A methionine on one of the target's helices lay at the heart of this site, with a phenylalanine and an isoleucine beside it and charged side chains around the rim. The target was a bacterial response regulator receiver domain protein, and the binder a 71-residue minibinder. All the structures and outcomes here came from computation, and none was measured.

The target: MRKVAGLERILLIDDDEMANFIHQRAIKKLELDVQVDVAHDGVVALDILKSNRSPNLIFLDIRMPRMDGWEFLEEYRKLNSNEKERIIILMLTTSLNPDDQERSQKFEEISLYINKPLSPEKLETIIEQFFKNAV

The starting binder: MRRPVELLRREPEFKETQRARVRLDGRSYMVEAFEDGEVVGMEVEDGRYRGTPRLLPPEVAEEVRRLLREQ

In silico complex, binder last:
């Protein structure tokens, strides 16, 4: 199992079971020593963030029932937690929509806005960009 | 049945995966094929996912990949 400094827990926020399966496949292909939680909407995701299972890396889908990705980000912004300094949020989409891209720029919390699906190659690039310089 | 898998349509091309709709044993599936030979599939009914996603059996996965290579 591969250990990445600063990356111990990943949260997948997506109501799409196929997407969640594919994302977990990518994580397994890299043989990462991480724990993975899945939230099918923003409400469950917020509950996880308030628990002792706070993630280091979040993959956030935009379109979900009950609480969508944008509503999640608004609530996430309100959380007053020291843990937020160690959380990287990546927003996932099936297509790059100019309106969604413009809206995402209002959220400093989003580190990247990227296309689904998450491949092992994309995940490796993300690790190199956000975690390799954790000194 | 002469062939267990029919290609219904392709999704946009990606370097690492290929996404498509296929018909298998009279049912529609959304499938995603990977460079390592694996194929993930999930049944689609009335435009909605049904059941749970899974890796398709190797024989089915190879037929899906063959269809995707044929254009």
């Amino acid at each position: 199992m591969r250990k990445v400094a600063g990356l111990e827990r990943i949260l997948l926020i997506d109501d799409d079971e196929m997407a969640n399966f594919i994302h977990q496949r990518a994580i397994k292909k890299l043989e990462l020593d991480v724990q993975v939680d899945v939230a099918h909407d923003g409400v469950v995701a917020l509950d996880i963030l308030k628990s002792n299972r706070s993630p280091n890396l979040i993959f956030l889908d935009i379109r979900m029932p009950r609480m969508d990705g944008w509503e999640f980000l608004e609530e996430y912004r309100k959380l007053n937690s020291n843990e937020k300094e160690r959380i990287i949020i990546l927003m996932l989409t099936t297509s790059l929509n100019p309106d969604d891209q413009e809206r995402s720029q209002k959220f400093e919390e989003i580190s990247l806005y990227i296309n689904k699906p998450l491949s092992p190659e994309k995940l490796e690039t993300i690790i190199e960009q956000f975690f390799k310089n954790a000194v | 049945m002469r062939r267990p898998v029919e290609l219904l349509r392709r999704e946009p091309e990606f370097k690492e995966t290929q996404r498509a709709r296929v018909r298998l044993d009279g049912r529609s599936y959304m499938v995603e094929a990977f460079e390592d030979g694996e194929v993930v599939g999930m049944e689609v009914e009335d435009g909605r996912y049904r059941g749970t996603p899974r890796l398709l059996p190797p024989e089915v996965a190879e037929e899906v990949r063959r269809l995707l290579r044929e254009q």

At the outset, the binder's strands and nearby loops covered that methionine, the target's M18, along with F21 and I22. The binder's D36 and E38 formed salt bridges with the target's R25 and K29. Each variant was built on the template, meaning the best design so far, and compared with it. All mutations were in the binder.

## Variant 1

With P12R/K15P/F34L/E59A, the modelled interface improved greatly. R12, on the first strand, reached the target's T94, which proline had not. L34 kept the old phenylalanine's contact with the target's I22 but left R25, which now lay against the binder's L55 and lost its salt bridge to D36. Positions 15 and 59 made no steady contact. No single mutation could take the credit, and all four entered the template.

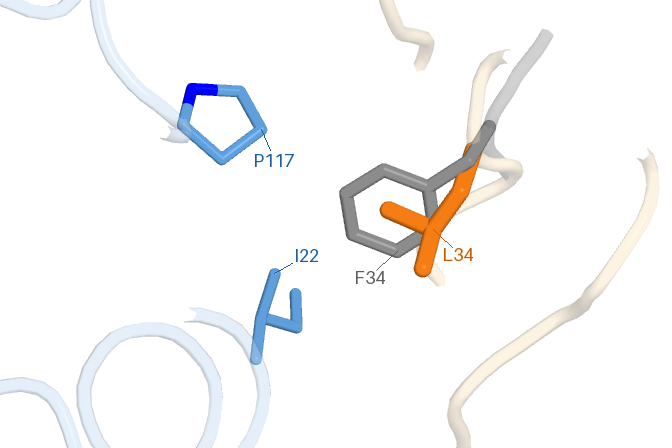
F34L near the target's I22 and P117, with the old binder laid onto the new pose, the old side chain gray, the new one orange and target residues blue. Throughout, dashed lines are the polar contacts of just the one model drawn; the text follows the consensus of the predictions, so the two can differ.

## Variant 2

R19Y/V40T came out far behind in the prediction, with no reliable placement on the target. The binder's R19 had paired with the target's D16 and leaned on M18, while V40 had covered M18, F21 and I22. Removing that charge or bringing a hydroxyl onto the hydrophobic patch could each have been costly.

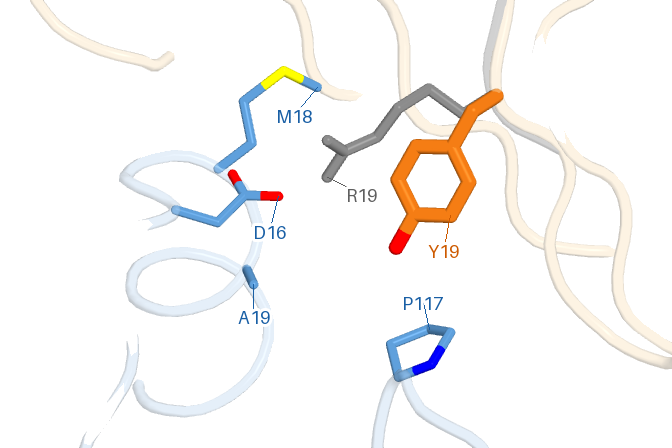
R19Y laid onto the earlier pose, with the target's D16, M18, A19 and P117.

## Variant 3

Predicted binding was far weaker for E16Q/L34Y/G41E/L55I, and the pose became uncertain. The mutations neutralized the binder's partner for the target's K122, enlarged the side chain against I22, added a charge near M18 and reshaped the leucine at R25. Their effects could not be separated.

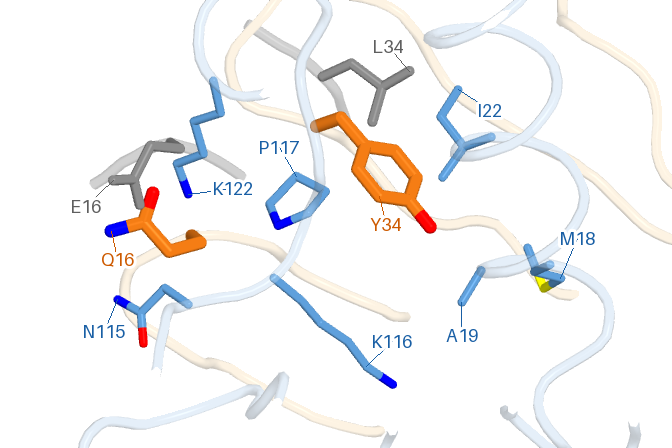
E16Q and L34Y with the target's M18, A19, I22, N115, K116, P117 and K122.

## Variant 4

R12E/V31K/E35V/D36N made the modelled interface deteriorate sharply, leaving no dependable pose. Removing E35 should have eased repulsion from the target's E121. But the variant also reversed the charge by the target's T94, added lysine near M18 and neutralized the aspartate paired with K29, any of which might have outweighed that relief.

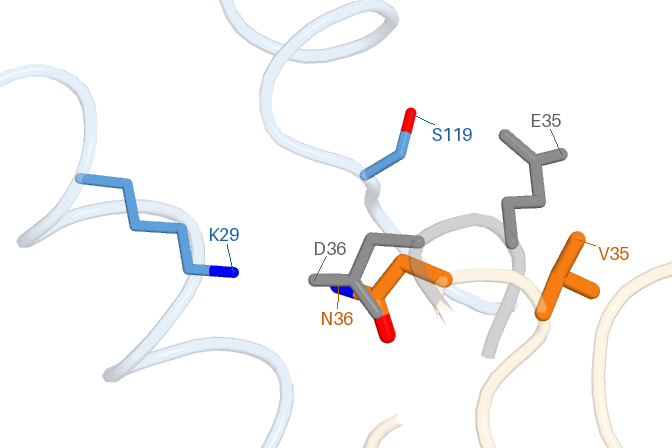
E35V and D36N with the target's K29 and S119.

## Variant 5

M30V/Y49F/P53W/R54I fell far behind in the prediction and could not be docked with confidence. The binder's M30, Y49 and P53 had all rested on the target's M18, with P53 also meeting E17 and F21, which R54 only grazed. The replacements were hydrophobic, so this patch may have needed particular shapes as well.

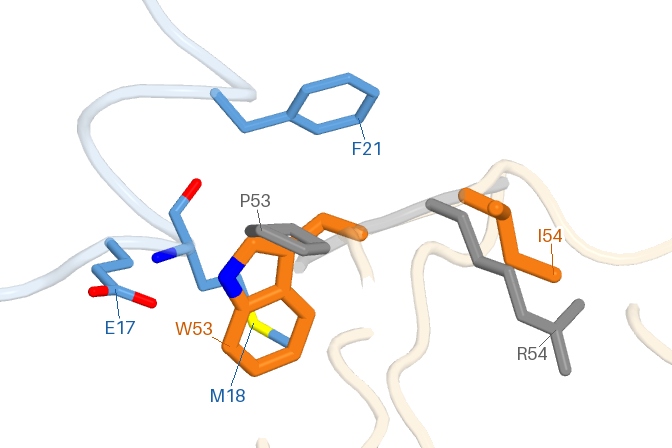
P53W and R54I with the target's E17, M18 and F21.

## Variant 6

For R12L/E35L, predicted binding was essentially unchanged. Position 12 let go of the target's T94, but the binder's E13 gained a backbone hydrogen bond there. Leucine at 35 removed the like charge near the target's E121, while the binder's P53 slipped off M18. Gains and losses may have cancelled, and the template stayed.

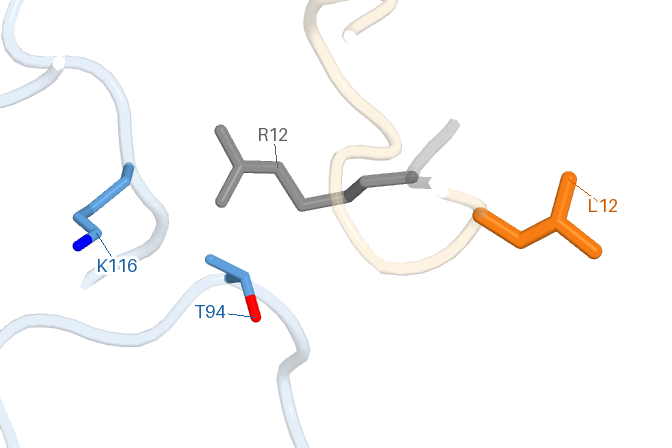
R12L with the target's T94 and K116.

## Variant 7

E16D came out level in the prediction and was not kept. The shorter acid in this binder loop only brushed the target's K122, where glutamate had made a salt bridge, suggesting that the bridge contributed little.

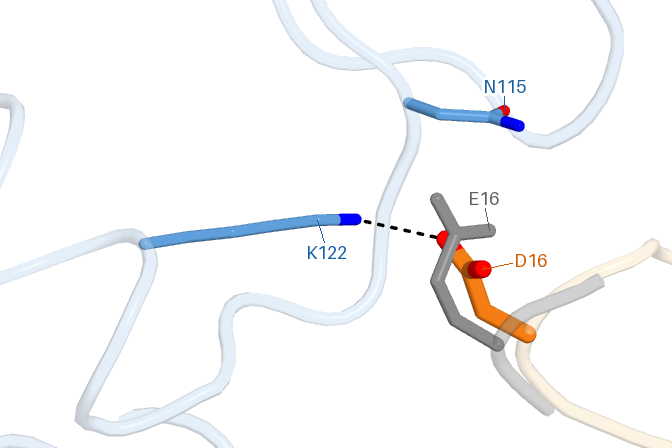
E16D with the target's N115 and K122.

## Variant 8

The modelled interface deteriorated with F14Y/T17Y/M42R/Y49M. Each position kept its partners on the target: 14 with T94, 17 with P117, 42 with E17 and M18, and 49 with M18. R42 even added a salt bridge to E17, so the contacts did not explain the setback.

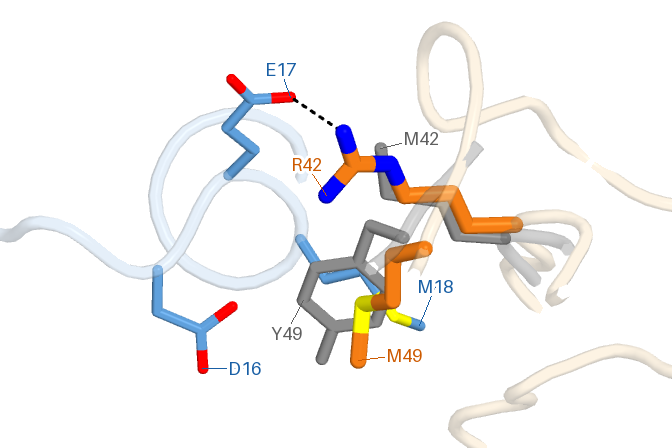
M42R and Y49M with the target's D16, E17 and M18.

## Variant 9

R12N/R54Y left predicted binding about where it was. Asparagine lost touch with the target's T94, and tyrosine, like arginine before it, only skimmed F21. The binder's D36 regained the target's R25, while its E16, T17 and E38 parted from K122, P117 and K29 respectively. These outer contacts seemed to have some slack, and the template stood.

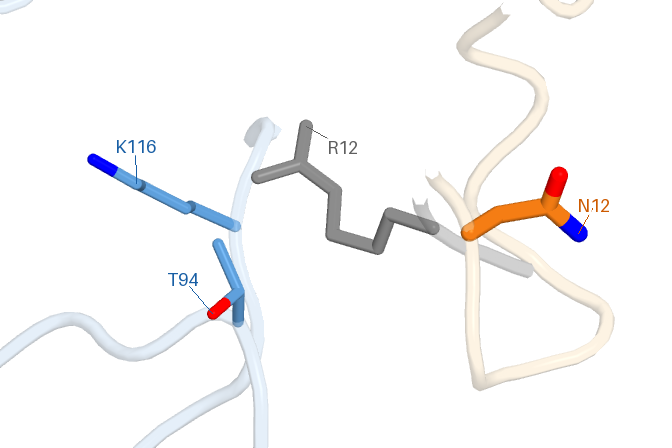
R12N with the target's T94 and K116.

## Variant 10

R19W alone made predicted binding far weaker, and no convincing pose remained. Tryptophan could not replace the arginine's salt bridge to the target's D16, and its rigid ring may have fitted poorly beside M18. This isolated position 19 as sensitive, and suggested that R19Y could have sufficed to sink variant 2.

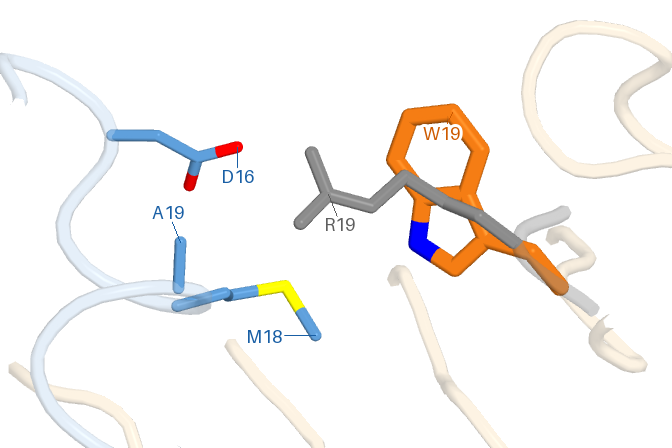
R19W with the target's D16, M18 and A19.

## Variant 11

Under F14P/E16R/G41F/L55N, the modelled interface deteriorated badly. P14 lost the target's T94, R16 gave up the bridge to K122 and only grazed N115, and N55 no longer sat firmly against R25. F41 touched M18 as lightly as glycine had. Proline, lacking a backbone NH, may also have disturbed the binder's first strand.

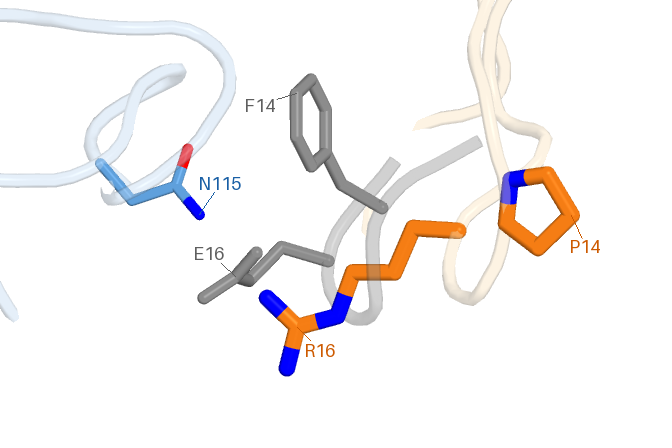
E16R and F14P near the target's N115, with the old binder laid onto the new pose.

## Variant 12

E32L/R54L came out behind in the prediction. L32 lay against the target's I22 just as glutamate had, and position 54 still hardly reached F21. The contacts offered no explanation, but more hydrophobic side chains did not help here.

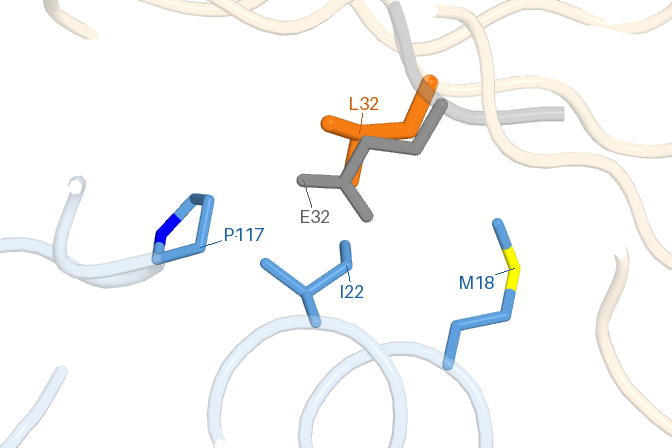
E32L with the target's M18, I22 and P117.

## Variant 13

With M42W, the modelled interface held steady. Tryptophan took over methionine's packing against the target's E17 and M18, although the binder's E16 and T17 lost K122 and P117. There seemed to be room for bulk but no net reward, so methionine stayed.

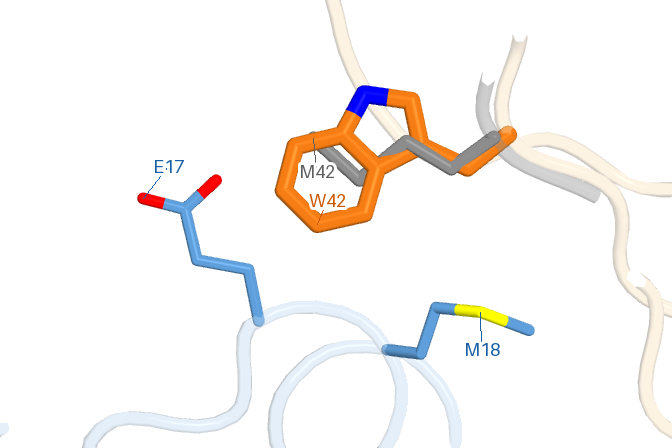
M42W with the target's E17 and M18.

## Variant 14

Predicted binding weakened with R12Q/V40I/R54Y/L55W. Q12 loosened its hold on the target's T94, I40 kept valine's partners, and W55 spread from R25 onto F21. The binder's D36 gained R25 as E38 lost K29. Variant 9 had tolerated R54Y and a similar amide at 12, so crowding by I40 or W55 was a plausible, unproven cause.

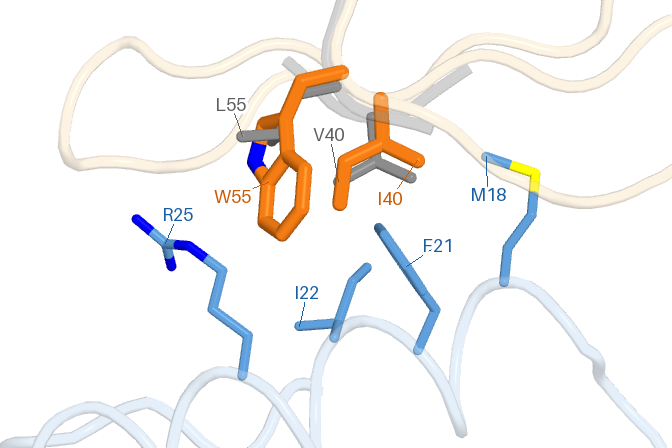
V40I and L55W with the target's M18, F21, I22 and R25.

## Variant 15

F14T/Y29W came out ahead in the prediction. On the first strand, threonine lightly touched the target's T94 and K116, where phenylalanine had packed against T94. The binder's position 29 made no steady contact before or after. Threonine and tryptophan both suit strands and may have steadied the binder, though the contacts gave no clear reason. Both joined the template.

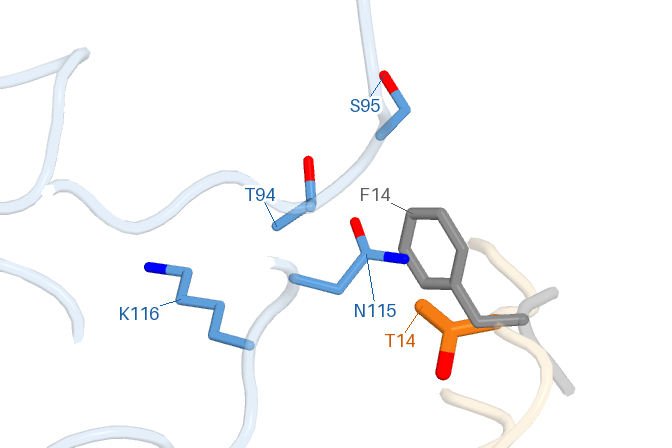
F14T with the target's T94, S95, N115 and K116.

## Variant 16

T17S strengthened predicted binding. Serine, on the second strand, stayed against the target's P117, and the binder's neighbouring E16 now packed there too. Dropping a methyl group probably let this segment settle closer, consistent with the setback in variant 8, which had tyrosine here. S17 was carried forward.

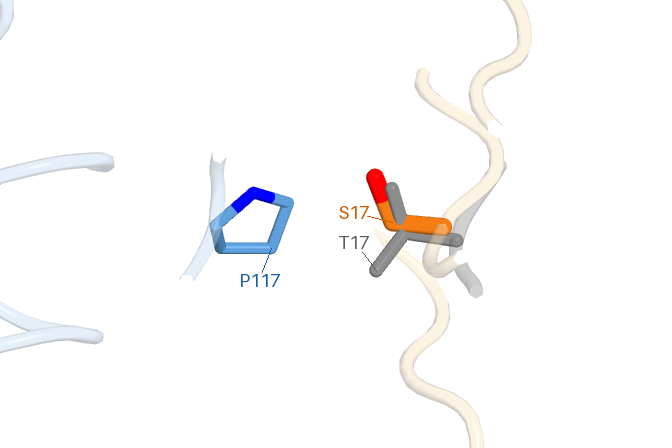
T17S with the target's P117.

## Variant 17

G41A/M42Q finished even with the template in the prediction and was set aside. Alanine still only brushed the target's M18, while glutamine kept M18 and hydrogen-bonded to E17. The binder's L55 gained the target's F21, but E16 left P117 and Y49 left M18, perhaps balancing the gains.

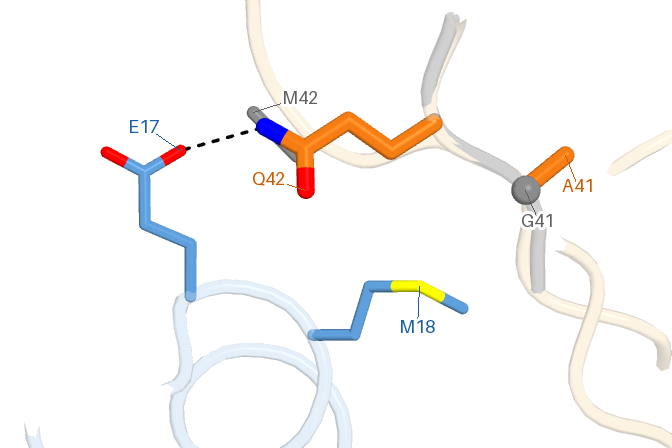
M42Q and G41A with the target's E17 and M18.

## Variant 18

P4D/E16D made no appreciable difference to predicted binding and was not adopted. Position 4 had no steady contact in either form. The binder's new aspartate at 16 held the salt bridge to the target's K122 but no longer packed on P117, so either acid again seemed acceptable.

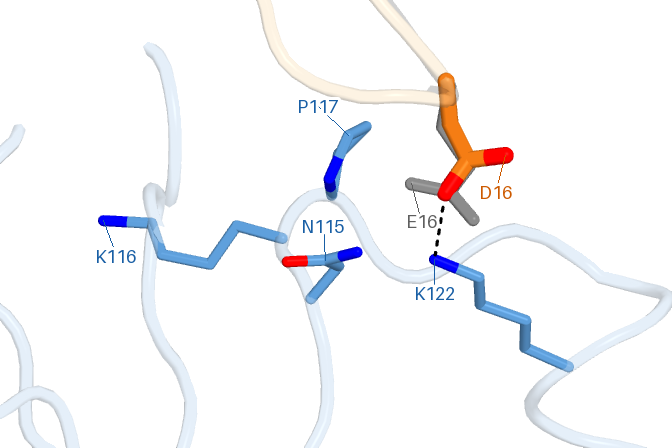
E16D with the target's N115, K116, P117 and K122.

## What the target favored

The best design was variant 16, carrying P12R/F14T/K15P/T17S/Y29W/F34L/E59A. It came out far ahead of the start in the prediction, with a confidently modelled interface.

Its sequence: MRRPVELLRRERETPESQRARVRLDGRSWMVEALEDGEVVGMEVEDGRYRGTPRLLPPAVAEEVRRLLREQ

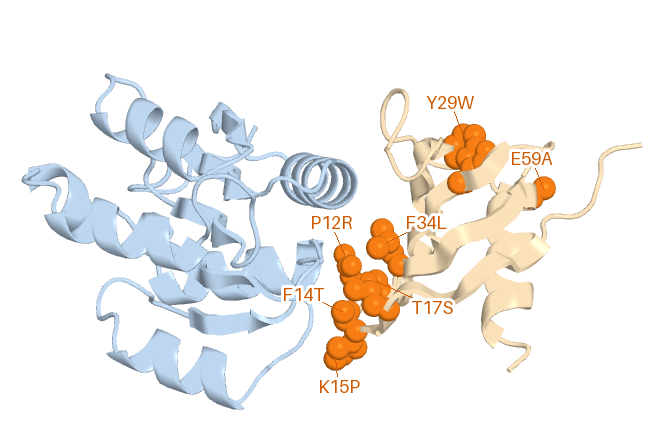
The whole final complex, with the target pale blue, the binder pale orange and side chains that differ from the start as orange spheres.

The predictions favored a close-fitting cover over the target's M18, F21 and I22. The binder supplied it with a compact V40 at the centre, surrounded by M30, L34, M42, Y49, P53 and the stem of E32. Position 42 was forgiving, accepting tryptophan or glutamine.

Around that patch, the predictions favored complementary charge, above all the binder's R19 against the target's D16, which R12 also reached in the final model. Acids at binder positions 36 and 38 faced the target's R25 and K29, with L55 resting on R25, and either acid served at 16 near K122. Along the target's loops, small side chains did well: serine at binder position 17 against P117 and, less certainly, threonine at 14 by T94.

The clearest thing to avoid was an aromatic in place of the binder's R19. Variants that altered V40, P53 or L55, or removed the acid at 16, 32 or 36, also fell behind in the prediction, though always with other mutations present. Extra bulk or an added polar contact did not reliably strengthen predicted binding.